A nanobody against ubiquitin-related modifier 1

The starting design was a 124-residue nanobody, modelled with all three CDR loops and part of its framework against a seed-plant homolog of ubiquitin-related modifier 1. A structure prediction model produced every structure and binding outcome described here; none was measured.

Target sequence: MHLTLEFGGGLELLCQSTKIHSVDVKPKPGEDKLTMRDLLVWVESNLIKERPEMFMKGDSVRPGVLVLINDCDWELCGSLDTELEEKDNVVFISTLHGG

Starting nanobody: QVQLVESGGGLVQAGDSLRVSCAGSGFTSSYVSFGWFRQAPGKEREFVASISSSGRTYYADSVRGRFTISRDNAESMMYLQMNSLKPEDTAVYYCAAREIWRDYGTYEKKGFYWGQGTQVTVSS

Here is the predicted structure of the unmutated complex.
Amino acid sequence: MHLTLEFGGGLELLCQSTKIHSVDVKPKPGEDKLTMRDLLVWVESNLIKERPEMFMKGDSVRPGVLVLINDCDWELCGSLDTELEEKDNVVFISTLHGG
Amino acid sequence: QVQLVESGGGLVQAGDSLRVSCAGSGFTSSYVSFGWFRQAPGKEREFVASISSSGRTYYADSVRGRFTISRDNAESMMYLQMNSLKPEDTAVYYCAAREIWRDYGTYEKKGFYWGQGTQVTVSS
């Protein structure tokens, strides 16, 4: 599944200062759907190169991280259980450096 | 001050259609996403449908193919068209909205708002 991932508000520093990532993320074997829960596991393992605690808390993002899926706040879409579609744009934005 | 006002709820028969509306006012940003949630007696509030500021739509599996969410940005309105209604769709339907600001590298969650709800009752 091809996705565009954007990092902002200083989160890009955790990914070697790369703001926009074009990625191909595959569902687990035996599954045909990719959820935000699955994507977060993949992002932590493949893109986060340092200080993962600045992005993740437990199984989800830190409370100060805004998550948008095609400009929709993921809290309106099902949060961790939101199903992703081909060519979705997912944005992670933190106020780590701003007030 | 942001307000969300639902309307269009009522009593209908199984198999009928019903359209509920949400009127929004008081937003200070054009970056507003809307959603519909519902709560049946004795159950947790559950997601029904949402629509992004750009018009992208999302649906719970229980309503996919029967319900259609839409918006009219010029009138600050959101709609949920509910077709092929079932007794299981009986609930109070709540409009919700997330307002955010985006301004040249500055990002802010402006607010998350709820309406008071409108009752939809589907009898067999």
């Amino acid at each position: 599944m091809h996705l565009t991932l954007e990092f902002g508000g200083g989160l890009e520093l955790l990914c070697q200062s790369t703001k926009i990532h074009s990625v191909d993320v595959k569902p687990k074997p035996g599954e045909d759907k990719l959820t935000m829960r699955d994507l977060l596991v993949w992002v932590e393992s493949n893109l986060i190169k340092e200080r993962p605690e600045m992005f993740m808390k437990g199984d989800s993002v830190r409370p100060g991280v805004l998550v948008l899926i095609n400009d929709c706040d993921w809290e309106l879409c099902g949060s961790l259980d939101t199903e992703l579609e081909e060519k979705d744009n997912v944005v992670f934005i933190s106020t780590l450096h701003g007030g | 001050q942001v307000q969300l006002v639902e309307s269009g709820g009522g009593l209908v028969q199984a198999g009928d259609s019903l359209r509920v509306s949400c009127a929004g006012s008081g937003f200070t940003s054009s970056y507003v996403s809307f959603g519909w949630f519902r709560q049946a007696p004795g159950k947790e509030r559950e997601f029904v449908a949402s629509i992004s500021s750009s018009g992208r739509t999302y649906y719970a599996d229980s309503v996919r193919g029967r319900f259609t969410i839409s918006r009219d940005n010029a009138e600050s309105m959101m709609y949920l068209q509910m077709n092929s209604l079932k007794p299981e769709d009986t609930a109070v339907y709540y409009c919700a909205a997330r307002e955010i600001w985006r301004d040249y590298g500055t990002y802010e969650k402006k607010g998350f708002y709820w309406g008071q709800g409108t009752q939809v009752t589907v009898s067999s």

Numbering runs sequentially along each chain, not by an antibody scheme. The nanobody's Phe37, Phe47, Ser50 and Phe112 gathered around Leu76, on a short target helix. CDR2 lay along the target's loop residues Asn70 to Cys72 and reached the acidic Glu85 and Asp88, while CDR3 covered the target's strand residues Leu66, Leu68 and Ile93. Each mutant was made from the running best and compared with it. Mutated residues below belong to the nanobody, and their partners to the target.

The first mutant was Ser33Pro/Tyr107His. Ser33, in CDR1, hydrogen-bonded to the backbone of Asp71 and touched Cys72; Tyr107, in CDR3, rested on Ile93. Predicted affinity was lower, and the pair was dropped. The model could not place this mutant reliably. Proline lacks a hydroxyl and histidine offers less hydrophobic surface, so either could have been responsible.

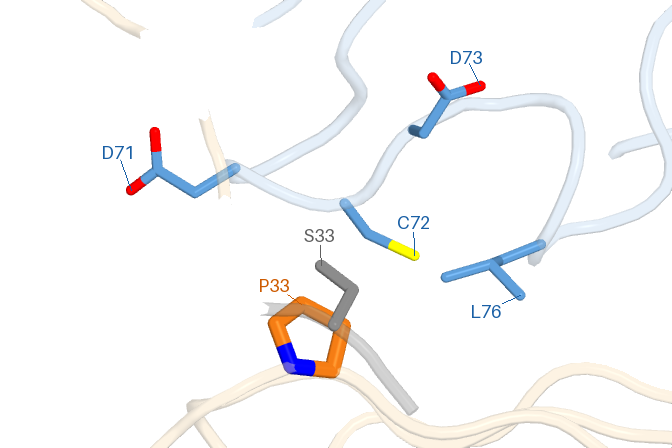
Ser33Pro near target Asp71, Cys72, Asp73 and Leu76, with the old side chain gray, the new one orange and target residues blue. Here and below, any dashes link polar atoms that lie close in one sampled model; a bond that most other predictions lack is treated as absent in the text.

Arg98Ser/Lys109Pro changed two basic residues in CDR3. Arg98 formed salt bridges with Asp73 and Glu75 and lay against Leu76, while Lys109 paired with Glu75 and touched Leu66. Predicted affinity rose, making this the running best. Ser98 still met Leu76, Pro109 settled against Thr95, and the nanobody's Tyr107 gained contact with Val91. Exposed salt bridges often contribute little, and shorter residues may have let the loop sit more comfortably, though neither mutation was tested alone.

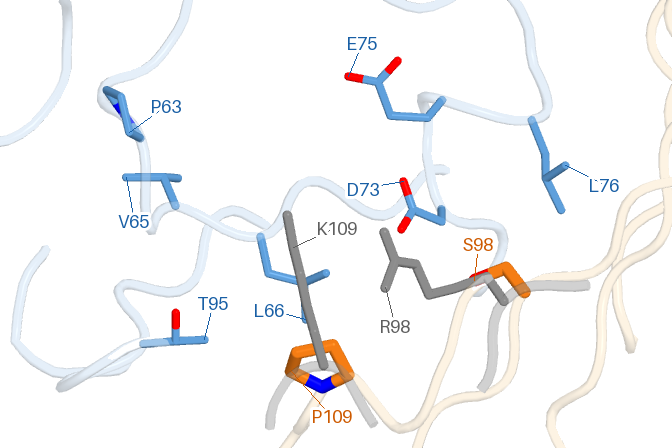
Arg98Ser/Lys109Pro with target Leu66, Asp73, Glu75, Leu76 and Thr95.

In Ser33Glu/Tyr107Asn, the serine had touched Cys72 and the tyrosine had covered Leu68, Val91 and Ile93. Predicted affinity fell sharply, with no dependable binding arrangement. Glutamate would bring negative charge near Asp71 and Asp73, and asparagine would cover a hydrophobic patch poorly; both are plausible causes.

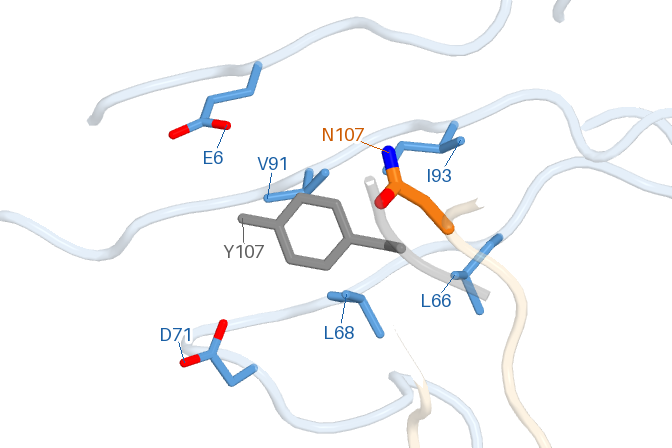
Tyr107Asn laid onto the earlier design's pose, near target Leu66, Leu68, Val91 and Ile93.

Tyr31Phe removed the hydroxyl from a CDR1 residue that only grazed Asp71. Predicted affinity was about the same, so tyrosine stayed. Phe31 made no lasting contact, suggesting that this position contributed little at that stage.

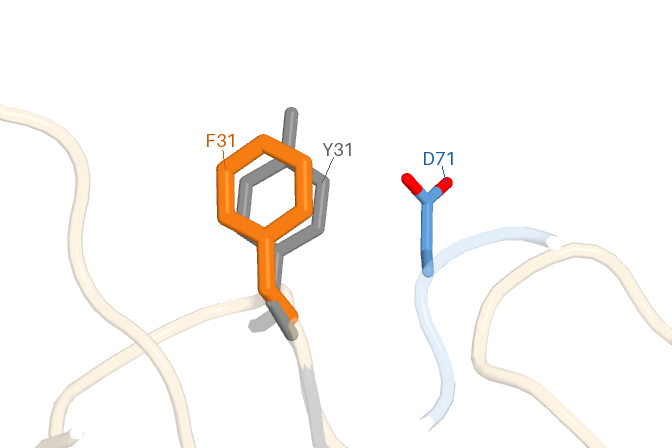
Tyr31Phe beside target Asp71.

Ser50Val/Arg56Asn altered CDR2. Ser50 sat against Leu76 and hydrogen-bonded to its backbone; Arg56 lay along Asn70 and formed salt bridges with Glu85 and Asp88. The mutant had lower predicted affinity and was set aside. Val50 touched Cys72 and Leu76 without the hydrogen bond, and Asn56 bonded to the backbone of Asn70. No salt bridge to Glu85 or Asp88 remained, which may have mattered, as may the bulkier valine.

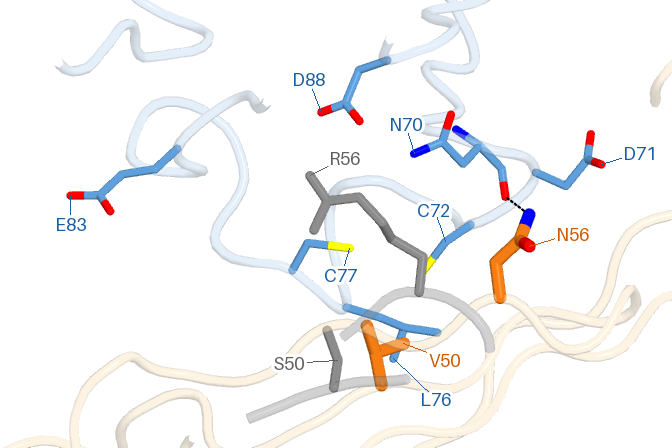
Ser50Val/Arg56Asn with target Asn70, Cys72, Leu76 and Asp88.

Arg56Lys exchanged that same partner of Glu85 and Asp88 for another basic residue. The prediction barely moved, and arginine was retained. Lys56 preserved the salt bridges and the contact with Asn70, so either positive side chain apparently served here.

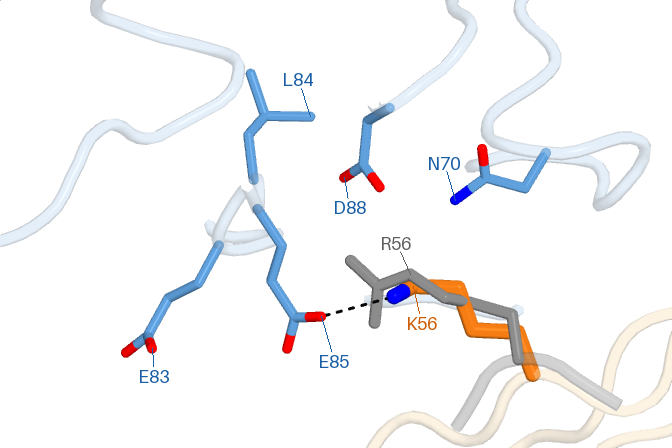
Arg56Lys near target Asn70, Glu85 and Asp88.

Ser52Tyr/Tyr107Phe combined a change at a CDR2 serine that brushed Asn70 and Cys72 with one at the tyrosine over Leu68, Val91 and Ile93. Much lower predicted affinity followed, and the model found no convincing placement. A ring at position 52 may have crowded the target's loop, although a cost from losing the Tyr107 hydroxyl could not be excluded.

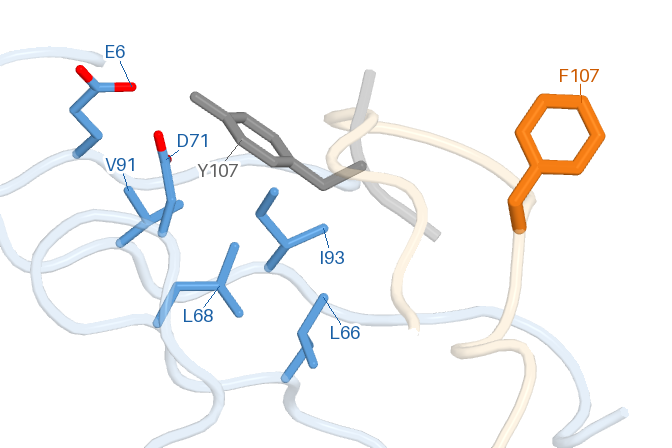
Tyr107Phe laid onto the earlier design's pose, beside target Leu66, Leu68, Val91 and Ile93.

Ser50Arg/Phe112Trp involved two neighbors of the target's Leu76: Ser50 bonded to its backbone, and Phe112, in CDR3, lay against it and Glu75. Predicted affinity was far lower, and the complex was uncertain. Both replacements were larger, and the space around the helix probably could not take one or both.

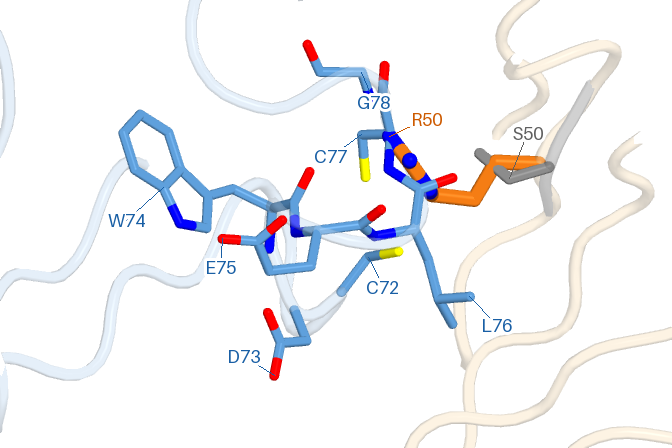
Ser50Arg laid onto the earlier design's pose, with target Cys72, Asp73, Leu76 and Cys77.

Ser50Phe/Ser53Ile replaced the same serine at Leu76, along with a CDR2 serine that scarcely reached Asp71. This pair was also predicted to have far lower affinity, again without a trustworthy structure. Valine, arginine and phenylalanine at position 50 had now all accompanied losses, suggesting a tight space, though each came with a second mutation.

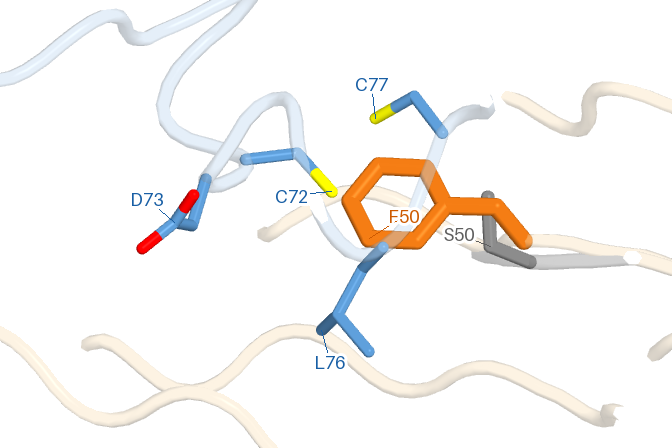
Ser50Phe laid onto the earlier design's pose, near target Cys72, Asp73, Leu76 and Cys77.

Tyr58Arg changed a CDR2 residue that contacted Ile69, Cys77 and Thr82 and hydrogen-bonded to Asn70. Predicted affinity was much higher, and the mutant became the running best. Arg58 kept the Cys77 contact, hydrogen-bonded to the backbone of Glu83 and formed salt bridges with Glu85 and Asp88. The nanobody's Arg64 also paired with Glu85, while its Ser98 gained a hydrogen bond to Asp73 and its Ser50 lost the one to Leu76. Arginine likely suited this spot because its long stem could lie against the helix while its charged tip reached the acidic loop.

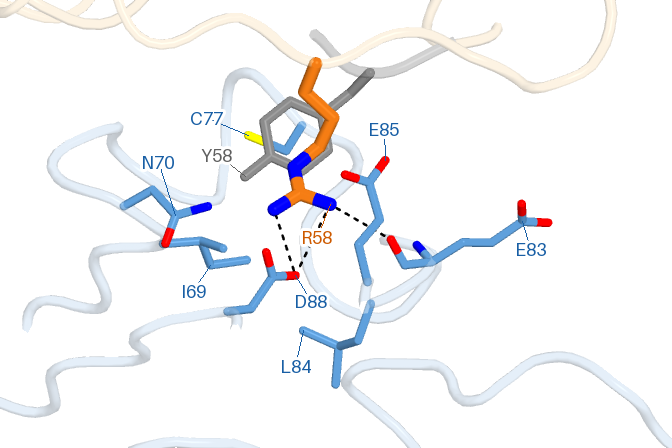
Tyr58Arg with target Cys77, Glu83, Glu85 and Asp88.

Next came Ser98Asn/Phe112Tyr. Ser98 hydrogen-bonded to Asp73 and touched Leu76, and Phe112 rested on Glu75 and Leu76. Predicted affinity dropped steeply, and neither mutation was kept. Asn98 bonded to the backbone of Asp73, and Tyr112 to the backbones of Glu75 and Leu76, but the nanobody's Ser50 lost touch with Leu76 and its Pro109 with Thr95. The added bulk may have disturbed the fit by more than the new hydrogen bonds repaid.

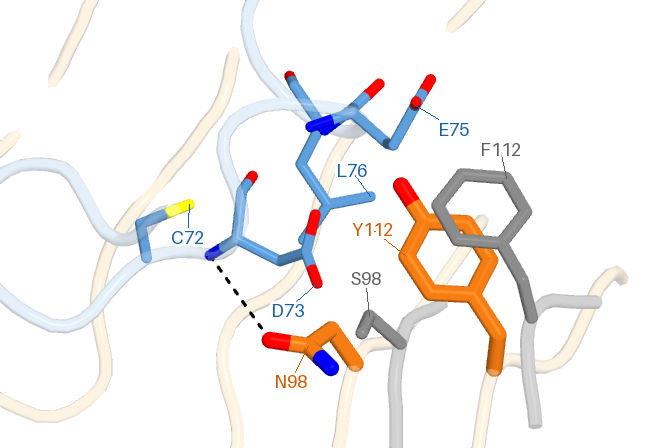
Ser98Asn/Phe112Tyr beside target Asp73, Glu75 and Leu76.

Ser33Gly/Arg56Ser shortened two side chains. Ser33 by then only skimmed Asp71 to Asp73 and Leu76, and Arg56 touched Asn70 but no longer made salt bridges. With higher predicted affinity, this became the running best. Gly33 stayed faintly in touch with Leu76 and Ser56 with Asn70, while the nanobody's Ser54 gained a hydrogen bond to Asp71. Arg58 had probably made Arg56 redundant, and trimming one or both positions may have let CDR2 settle.

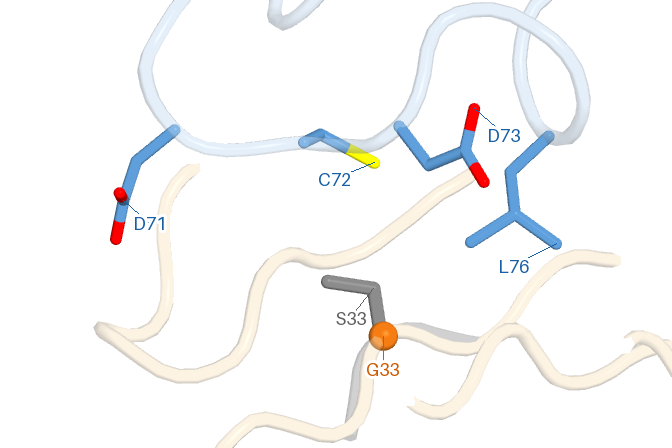
Ser33Gly near target Asp71, Cys72, Asp73 and Leu76.

Ser54Thr/Thr106Tyr changed the CDR2 serine bonded to Asp71 and a CDR3 threonine touching Gly98. Predicted affinity was essentially unchanged, and the running best stood. Thr54 kept the hydrogen bond, whereas Tyr106 found no stable partner, suggesting that the Gly98 contact was dispensable.

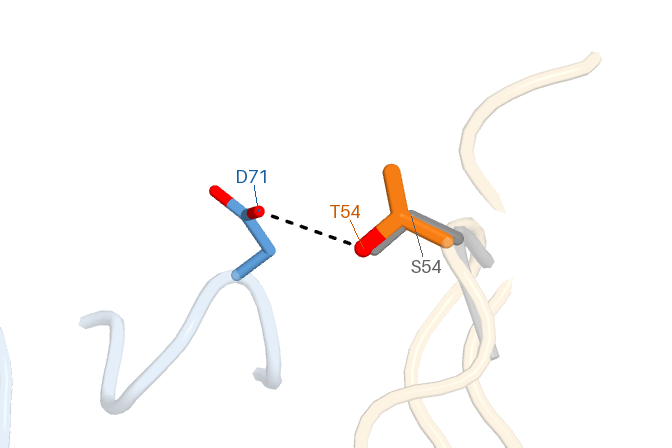
Ser54Thr beside target Asp71.

Ser52Trp put a large ring in place of a serine lying against Asp71 and Cys72. The result was a large fall in predicted affinity. Trp52 reached Asp73 and Leu76 as well and bonded to the backbone of Asp71, but the nanobody's Ser54 lost its hydrogen bond to that residue. This single mutation, consistent with the earlier tyrosine, suggested that bulk here pushes CDR2 out of position despite adding contacts.

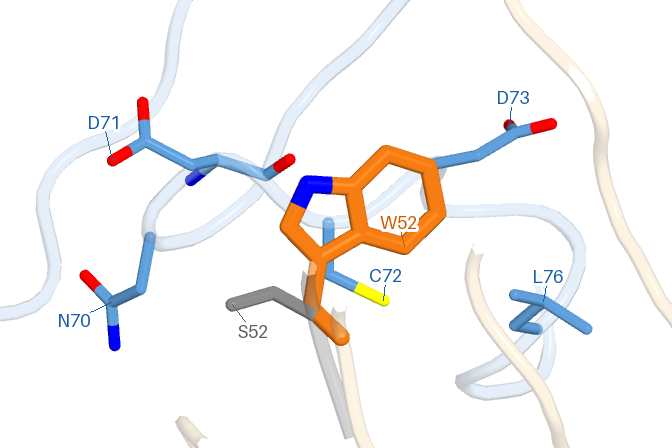
Ser52Trp with target Asp71, Cys72, Asp73 and Leu76.

Ser54Thr was then made alone, at the serine bonded to Asp71. It left predicted affinity about level and was not adopted. Threonine preserved the bond, so either hydroxyl seemed adequate; a new hydrogen bond from the nanobody's Glu108 to His97 brought no evident benefit.

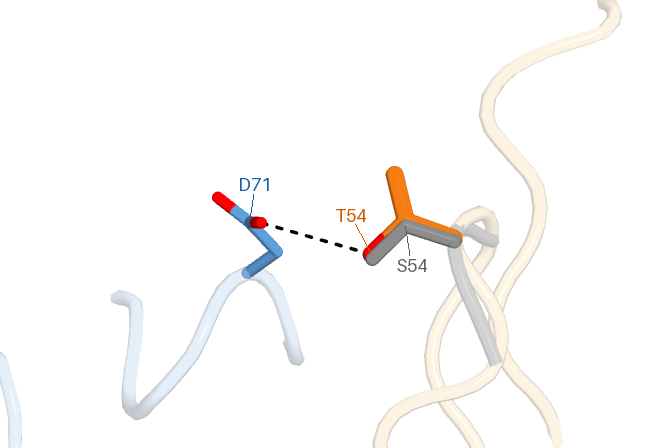
The single Ser54Thr mutation next to target Asp71.

Ser56Leu/Arg58Lys replaced a serine at the edge of Asn70 and the arginine engaging Cys77, Glu83, Glu85 and Asp88. Predicted affinity was much lower. Leu56 pressed against Asn70, and Lys58 touched Thr82 and kept the other contacts except the salt bridge to Glu85. Lysine's smaller charged group may have spanned the acidic pair less well, but leucine beside a polar loop could share the blame.

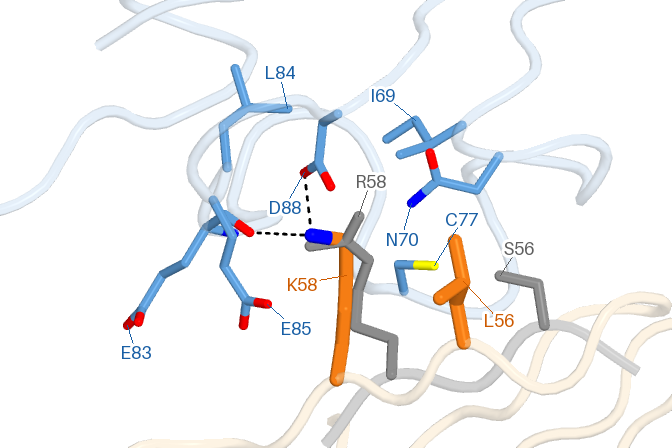
Ser56Leu/Arg58Lys with target Asn70, Cys77, Glu83, Glu85 and Asp88.

The overall best design carried Ser33Gly/Arg56Ser/Tyr58Arg/Arg98Ser/Lys109Pro. Its interface was modelled with confidence, and its predicted affinity was far higher than that of the start.

Final nanobody: QVQLVESGGGLVQAGDSLRVSCAGSGFTSSYVGFGWFRQAPGKEREFVASISSSGSTRYADSVRGRFTISRDNAESMMYLQMNSLKPEDTAVYYCAASEIWRDYGTYEPKGFYWGQGTQVTVSS

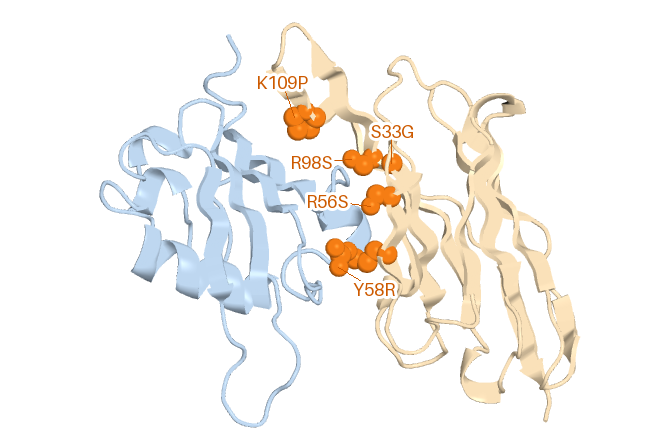
The final complex, with the target pale blue, the nanobody pale orange and side chains that differ from the start as orange spheres.

The predictions favored a binder that enclosed the target's Leu76 with phenylalanines at positions 37, 47 and 112 and small serines at 50 and 98. They favored arginine at 58 for the target's Glu85 and Asp88, the clearest single gain, supported by the binder's Arg64. Facing the target's Asn70 to Asp73, they preferred small residues at 33, 52 and 56 and a hydroxyl at 54. The binder's Ile100 and Tyr107 covered the target's hydrophobic strands, with Pro109 against target Thr95; every mutant replacing Tyr107 fared worse, though none changed it alone.

The main thing to avoid, by these predictions, was bulk at binder position 52 and, less certainly, at 50 and 112. Even on this acidic surface, positive charge appeared to help only where well placed, and extra contacts did not make up for a poorer fit.